User: The target is an XRE family transcriptional regulator.

Target sequence: MKLHNRVREFRAKHRISQGDLGKAIHSSRQTISLIERGDYAPSIVLALKIAHVFGVPVEEIFKLEEGEEESGE

Starting nanobody, numbered sequentially along the chain: QLQLVESGGGLVQAGGSMRLSCAASGSISDYPMGWHRQAPGKQRELVAAIFAHVTFADDSVKGRFTISRDNTKNTVYLQMNSLKVEDTAVYYCARREGTSDDGYAYWGQGTQVTVSS

The two are predicted to dock like this:
């Protein structure tokens, strides 16, 4: 099961740098970069803070994708 | 071209309050807006920003400065309370256009804030 995210997409839509988003949620630019690349799964608190910045439900930004066997129907 | 004009600066006693305004010649509703400041001999720094659905304030001014905007007037405000001598600087309003480090593309001319002890 993989965590997929649209953080880069929403950040571009709102014209926000990784640094600015990091500041908004009391995190670092590096943490935002890792999240965008899929190298770091944020805590639920951090994911909800990101969603709050973008003004959308967290599920629009973060999704768990299931393996092929679970979606093979 | 978008023009940004700051106003409201001046001389104020330490502990006092001041409100800066930034009038924009065009829409700001879909753009991050920031207040930056530059003290003598120091680099320009972001003080507060309003973007997407939240605001940010630098730790040095958190709890004392509040950014807000009125999209119907194309105006951004910086309410500064409990002012300290170290808040003395030229304050600039800026609009971000992109996601890079230099994404603040439009800048006002600045307004001087001087806090006396």
């Amino acid at each position: 099961m993989k965590l997929h995210n649209r953080v880069r997409e929403f950040r571009a839509k709102h014209r926000i740098s990784q640094g600015d988003l990091g500041k908004a949620i009391h995190s670092s630019r590096q943490t935002i970069s890792l999240i965008e690349r899929g190298d770091y799964a944020p805590s639920i608190v951090l994911a909800l803070k990101i969603a709050h910045v973008f003004g959308v439900p967290v599920e629009e930004i973060f999704k768990l994708e299931e393996g092929e066997e679970e979606s093979g129907e | 071209q978008l023009q940004l004009v700051e106003s409201g600066g001046g001389l104020v006693q330490a502990g006092g309050s001041m409100r800066l305004s930034c009038a924009a010649s065009g829409s700001i509703s879909d753009y991050p807006m920031g207040w930056h400041r530059q003290a003598p001999g120091k680099q320009r720094e972001l003080v507060a920003a309003i973007f997407a659905h939240v605001t940010f304030a630098d730790d040095s001014v958190k709890g004392r400065f509040t950014i807000s905007r009125d999209n119907t007037k194309n105006t951004v405000y910086l309410q500064m309370n409990s002012l300290k001598v170290e808040d003395t600087a030229v304050y600039y309003c800026a609009r971000r256009e992109g996601t890079s480090d230099d994404g603040y593309a439009y800048w006002g001319q600045g307004t001087q804030v001087t806090v006396s002890s």

Reply: All structures and effects on binding discussed here are computed predictions, not measurements.

User: What does Phe56Ile do in the binder's CDR2?

Reply: It is predicted to be beneficial, and this design becomes the template for further changes. Phe56 rests against target Lys23 alone, whereas Ile56 also reaches target Asp20 and Ala24. The branched side chain probably fits this helix surface better than a flat ring.

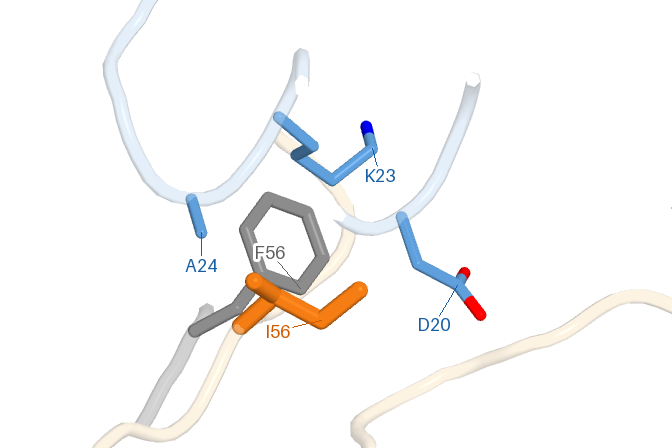
Phe56Ile beside target Asp20, Lys23 and Ala24, with the old side chain gray, the new one orange and target residues blue. The close-ups each come from a single predicted structure, whose polar contacts are dashed; the discussion ignores those that don't recur across predictions.

User: What about Arg96Trp in CDR3?

Reply: Predicted affinity is far lower, so Arg96 stays. The arginine forms a salt bridge with target Asp20, and with tryptophan the binder cannot be placed reliably. Losing the charge, adding a bulky ring, or both may be responsible.

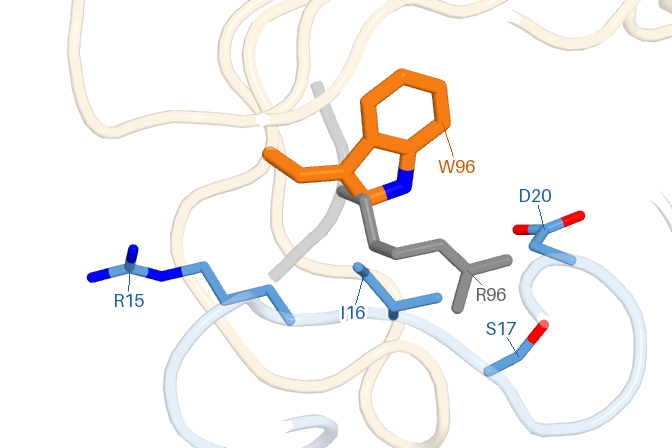
Arg96Trp with target Arg15, Ile16, Ser17 and Asp20.

User: How does Phe51Tyr in CDR2 fare?

Reply: It is superior by the score and joins Ile56 in the template. Phe51 lies against target Ile16, Asp20 and Ala24. Tyrosine gives up Ala24, keeps the others and adds a hydrogen bond to Asp20, an acid that plausibly suits a hydroxyl better than a bare ring edge. Binder Arg96 and Glu97 also gain hydrogen bonds with target Arg15, while binder Pro32 and Ala52 lose some packing.

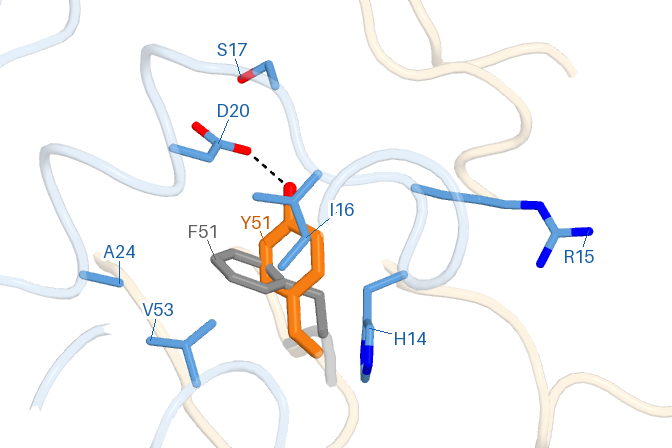
Phe51Tyr among target Arg15, Ile16, Asp20 and Ala24.

User: And His53Gln + Val54Ala, in the same loop?

Reply: The pair is predicted to destabilize the complex greatly and is not kept. In the template, binder His53 covers target Val53, Phe54 and Gly55, and binder Val54 also touches target Val53. The new design has no dependable binding geometry, and this comparison alone cannot divide the blame.

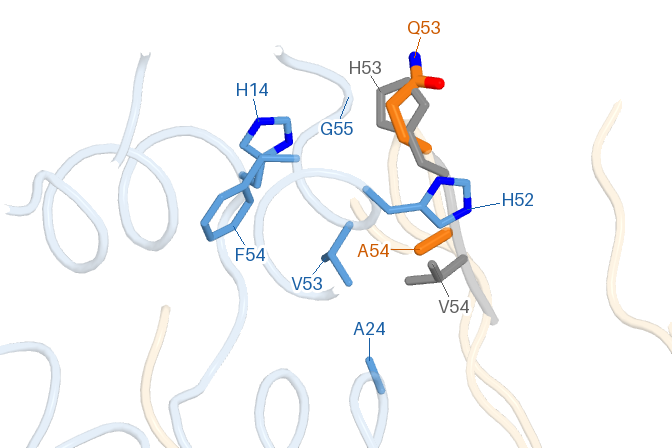
His53Gln + Val54Ala facing target His52, Val53, Phe54 and Gly55.

User: What does Val54Ala do alone?

Reply: It is predicted to be neutral, and the template keeps valine. Alanine still touches target Val53, although binder His53 loses contact with target Phe54. Since the smaller side chain is tolerated, the previous loss probably stems from His53Gln or from the combination.

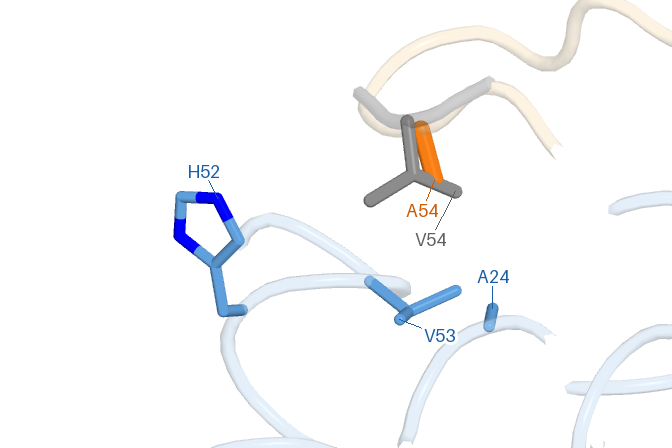
Val54Ala near target Ala24, His52 and Val53.

User: What happens with His53Arg + Ile56Phe?

Reply: This design is far inferior by the score. Binder Arg53 makes a backbone-to-backbone hydrogen bond with target Val53 but lacks histidine's contact with target Phe54. Binder Phe56 again reaches only target Lys23, and binder Glu97 loses its bond to target Arg15. Undoing the favorable Ile56 likely explains part of the drop, leaving arginine's share uncertain.

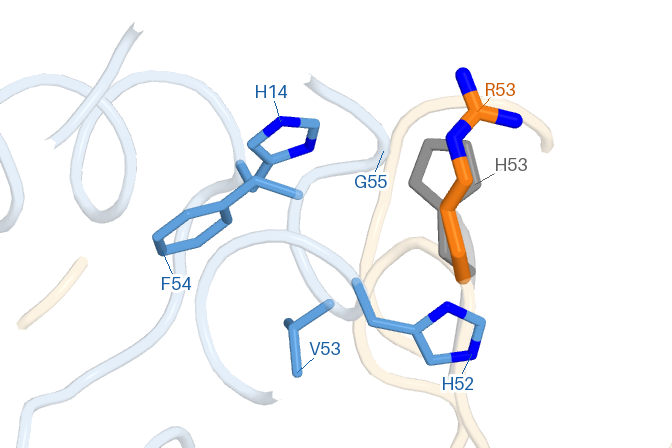
His53Arg with target Val53, Phe54 and Gly55.

User: How about Ala52Glu + Val54Trp in CDR2?

Reply: Predicted affinity is much lower. Binder Ala52 only grazes target His14, and binder Val54 sits against target Val53. No trustworthy arrangement emerges for the replacements. A charge and a large ring may be too much for this stretch of the loop, but neither change is isolated.

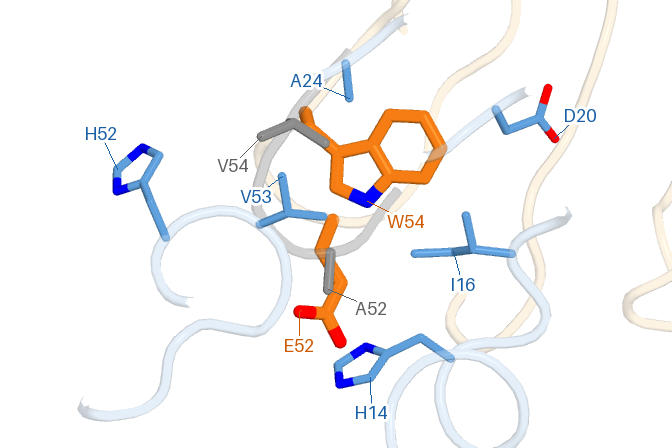
Ala52Glu + Val54Trp near target His14, Ile16, Ala24 and Val53.

User: What is the effect of Tyr31Ser in CDR1?

Reply: It is predicted to be deleterious. Tyr31 lies against target Arg15, which serine hardly reaches. An aromatic ring offers arginine a broad surface, and its loss is a likely cause. Binder Glu97 also loses its bond to Arg15, and binder Arg95 brings a like charge near it. New contacts from binder Arg96 to Arg15 and binder Asp101 to target Ser17 do not compensate.

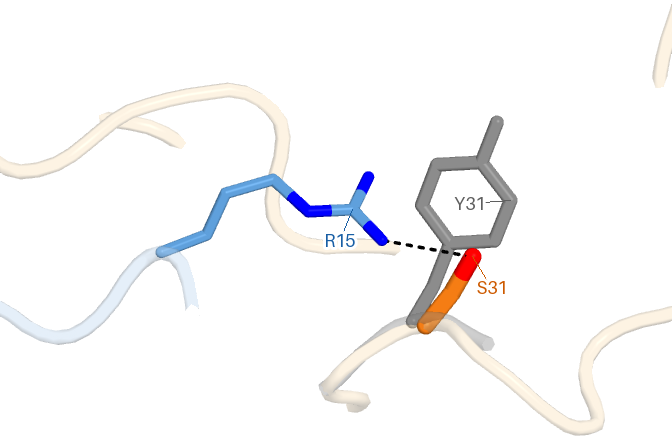
Tyr31Ser beside target Arg15.

User: And Tyr31Glu + Ile56Glu?

Reply: Together they are predicted to destabilize the complex severely. Tyr31 contacts target Arg15, and Ile56 contacts target Asp20, Lys23 and Ala24. Glutamates could in principle pair with the basic residues, yet no reliable complex is predicted. Lost packing and repulsion from Asp20 are possible reasons.

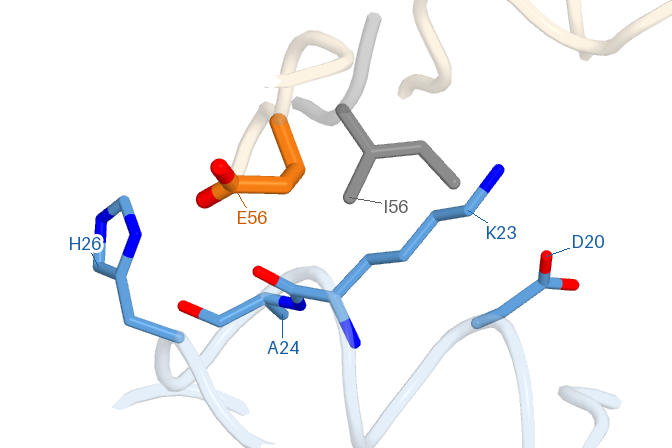
Ile56Glu with target Asp20, Lys23, Ala24 and His26.

User: What does Asp30Glu do in CDR1?

Reply: Predicted affinity is about the same, so Asp30 remains. Both residues hydrogen-bond to target Arg15 through their backbone, which probably makes side-chain length unimportant.

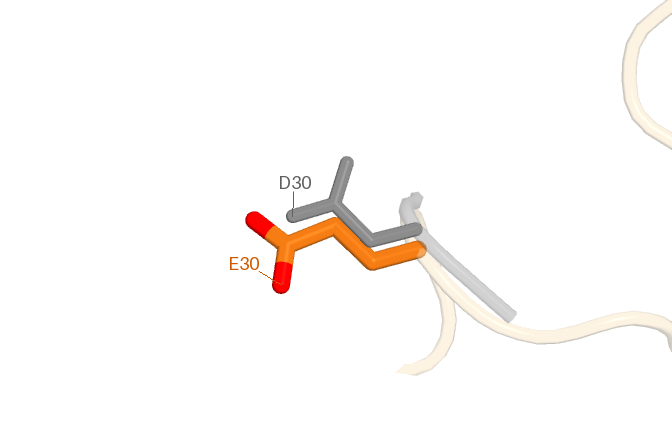
Asp30Glu, with no target residue close enough to be drawn.

User: How does Tyr51Ile + Val54Ala compare?

Reply: It is level with the template by the score and is not adopted. Ile51 keeps the packing against target Ile16 and Asp20 without the hydrogen bond, and binder Ala54 still meets target Val53. Binder Arg96 and Glu97 lose their bonds to target Arg15, perhaps offset by new packing from binder Ala52 and a backbone bond between binder His53 and target Val53. Tyrosine's hydroxyl thus appears dispensable in this setting.

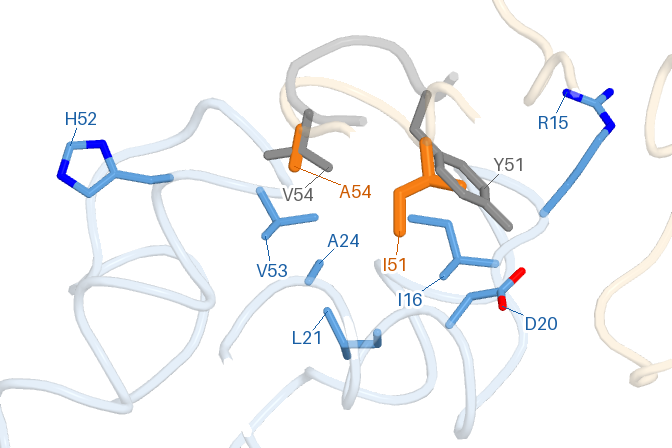
Tyr51Ile + Val54Ala with target Ile16, Asp20, Ala24 and Val53.

User: What about Asp30Gln + Tyr51Asp?

Reply: That combination is predicted to be strongly deleterious. The template has Asp30 bonded to target Arg15 and Tyr51 against target Ile16 and Asp20, while the new design finds no convincing placement. Asp51 is the likelier culprit, since it would remove packing and put one acid beside another, but the changes are not separated.

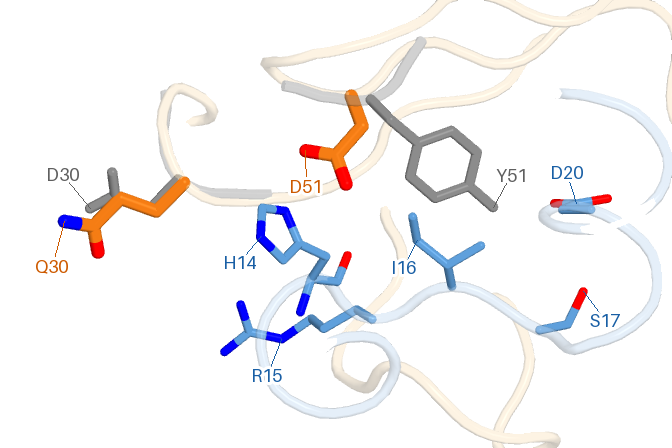
Asp30Gln + Tyr51Asp laid onto the template's pose, near target Arg15, Ile16 and Asp20.

User: And Tyr51Leu + Val54Ala?

Reply: By the score, it is inferior. Leu51 only skims target Ile16, Ala24 and Val53, losing tyrosine's hold on Asp20, and binder Ala54 makes little contact. Binder Arg96 trades its bond to target Arg15 for a salt bridge with Asp20. The isoleucine design also carries Ala54, so side-chain shape at binder position 51 seems to matter beyond hydrophobicity.

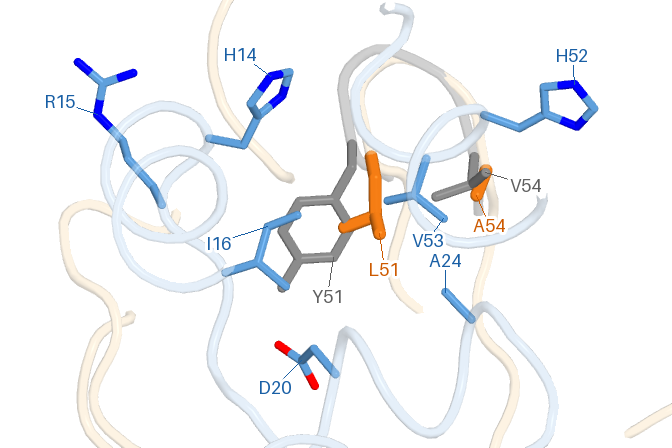
Tyr51Leu + Val54Ala near target Ile16, Asp20, Ala24 and Val53.

User: What happens with His53Thr?

Reply: Predicted affinity is lower. Threonine hydrogen-bonds to the backbone of target His52 and Val53, and binder Thr99 gains a bond to target Arg11, but histidine's packing across target Val53, Phe54 and Gly55 disappears. Covering this patch with a ring appears to be worth more than the added polar contacts.

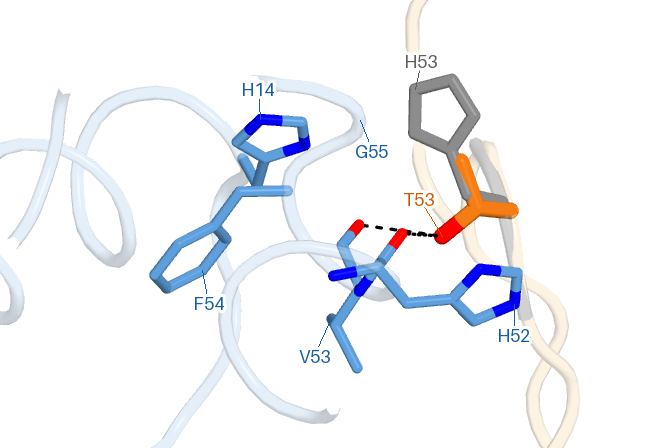
His53Thr facing target His52, Val53, Phe54 and Gly55.

User: How does Pro32Glu in CDR1 fare?

Reply: It is far inferior by the score. Pro32 rests against target Arg15, and with glutamate the binder's position becomes uncertain. Proline restricts the backbone and may hold the loop in a useful shape, which a charge complementary to arginine would not replace.

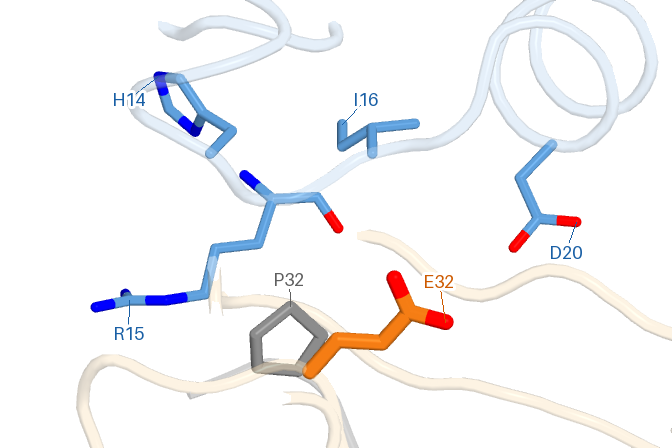
Pro32Glu laid onto the template's pose, with target His14, Arg15, Ile16 and Asp20.

User: What does Ala57Tyr + Arg96Lys do?

Reply: The pair is predicted to stabilize the complex, and both changes enter the template. In CDR2, Ala57 scarcely reaches target Lys23, whereas Tyr57 hydrogen-bonds to it through its own backbone. In CDR3, Lys96 preserves arginine's bond to the backbone of target Arg15. Binder Thr99 leaves Arg15 to lie against target Arg11, and both it and binder Asp101 gain hydrogen bonds with target Ser17. The benefit may come from these loop adjustments, and neither change can be credited alone.

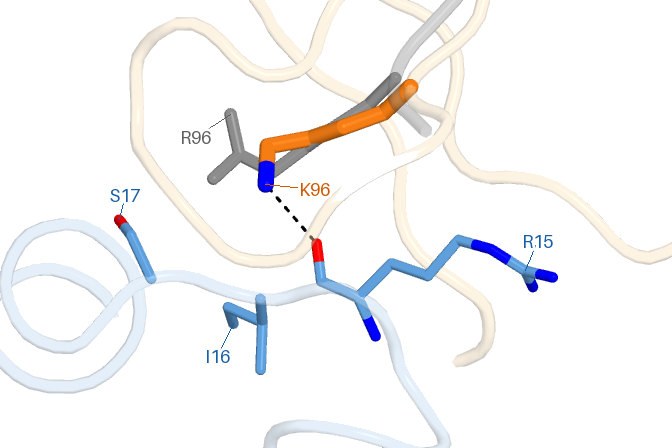
Arg96Lys beside target Arg15, Ile16 and Ser17.

User: What about Asp30Gly?

Reply: This change is predicted to be neutral and is not carried forward. In the current template Asp30 only brushes target Arg15, as does glycine, again suggesting that this side chain contributes little.

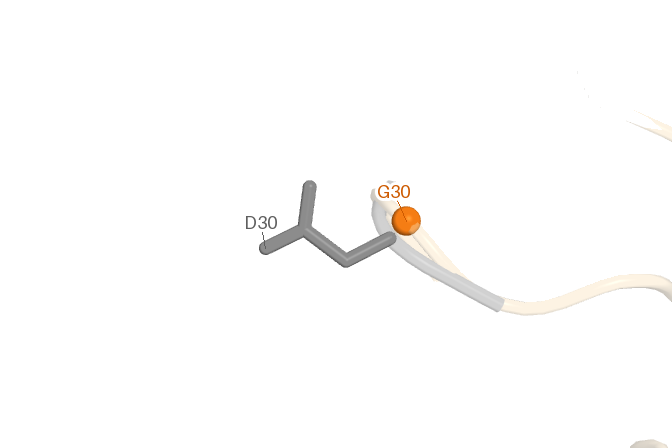
Asp30Gly, with no target residue near enough to show.

User: And Tyr51Arg?

Reply: It is predicted to be highly deleterious. Arginine keeps contact with target Ile16 and Asp20 and forms a salt bridge with the latter, but the binder shifts. Binder His53 loses target Val53, binder Ile56 loses Asp20, and binder Tyr57 loses its bond to target Lys23. The charge pair apparently costs the rest of CDR2 its fit.

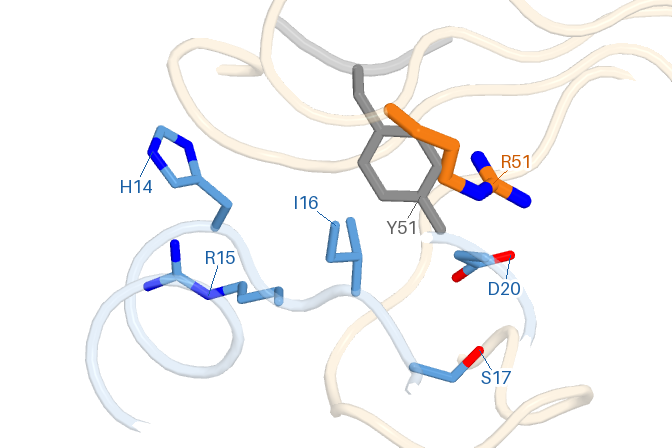
Tyr51Arg with target Arg15, Ile16 and Asp20.

User: What does Tyr51Phe do in this template?

Reply: Predicted affinity is far lower, so Tyr51 stays. Phenylalanine contacts target Ile16, Asp20 and Ala24 but cannot hydrogen-bond to Asp20. Binder Ala52 and His53 gain contacts, while binder Lys96 and Glu97 lose their bonds to target Arg15 and binder Thr99 leaves target Arg11. When a ring occupies this position, its hydroxyl seems to favor a placement that also engages CDR3.

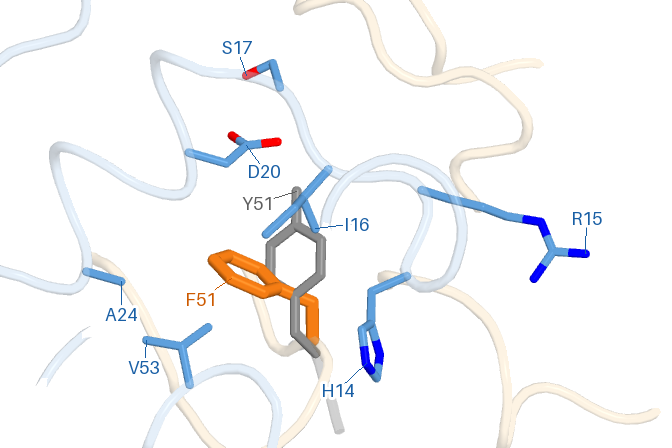
Tyr51Phe among target Arg15, Ile16, Asp20 and Ala24.

User: Which design is best overall?

Reply: The one carrying Phe51Tyr + Phe56Ile + Ala57Tyr + Arg96Lys. It is far superior to the start by the score, and its interface is predicted with confidence.

Its sequence is: QLQLVESGGGLVQAGGSMRLSCAASGSISDYPMGWHRQAPGKQRELVAAIYAHVTIYDDSVKGRFTISRDNTKNTVYLQMNSLKVEDTAVYYCARKEGTSDDGYAYWGQGTQVTVSS

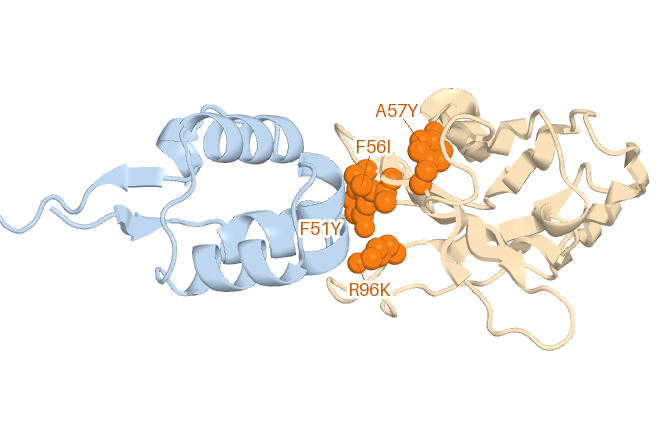
The whole final complex, with the target pale blue, the binder pale orange and side chains that differ from the start as orange spheres.

User: What does this target want from a binder?

Reply: The predictions favor a closely fitting CDR2. At binder position 51 they prefer tyrosine, packed against target Ile16 and hydrogen-bonded to target Asp20, although isoleucine alongside Ala54 does about as well in an earlier template. They favor binder Ile56 against target Asp20, Lys23 and Ala24, and binder His53 over target Val53, Phe54 and Gly55.

Around target Arg15, they favor the rings of binder Tyr31 and Pro32, with CDR3 supplying hydrogen bonds to target Arg15 and Ser17. Binder Tyr57 and Lys96 are favored as a pair. Binder position 30 tolerates glutamate or glycine, and position 54 tolerates alanine.

On the binder, the predictions argue against tryptophan at 96, serine at 31, threonine at 53, and phenylalanine, leucine or arginine at 51. Every design that puts an acid at 31, 32, 51, 52 or 56 fares much worse, though only Pro32Glu is seen alone. Overall, they favor preserving packing and loop shape over adding a charge merely because an opposite one lies nearby.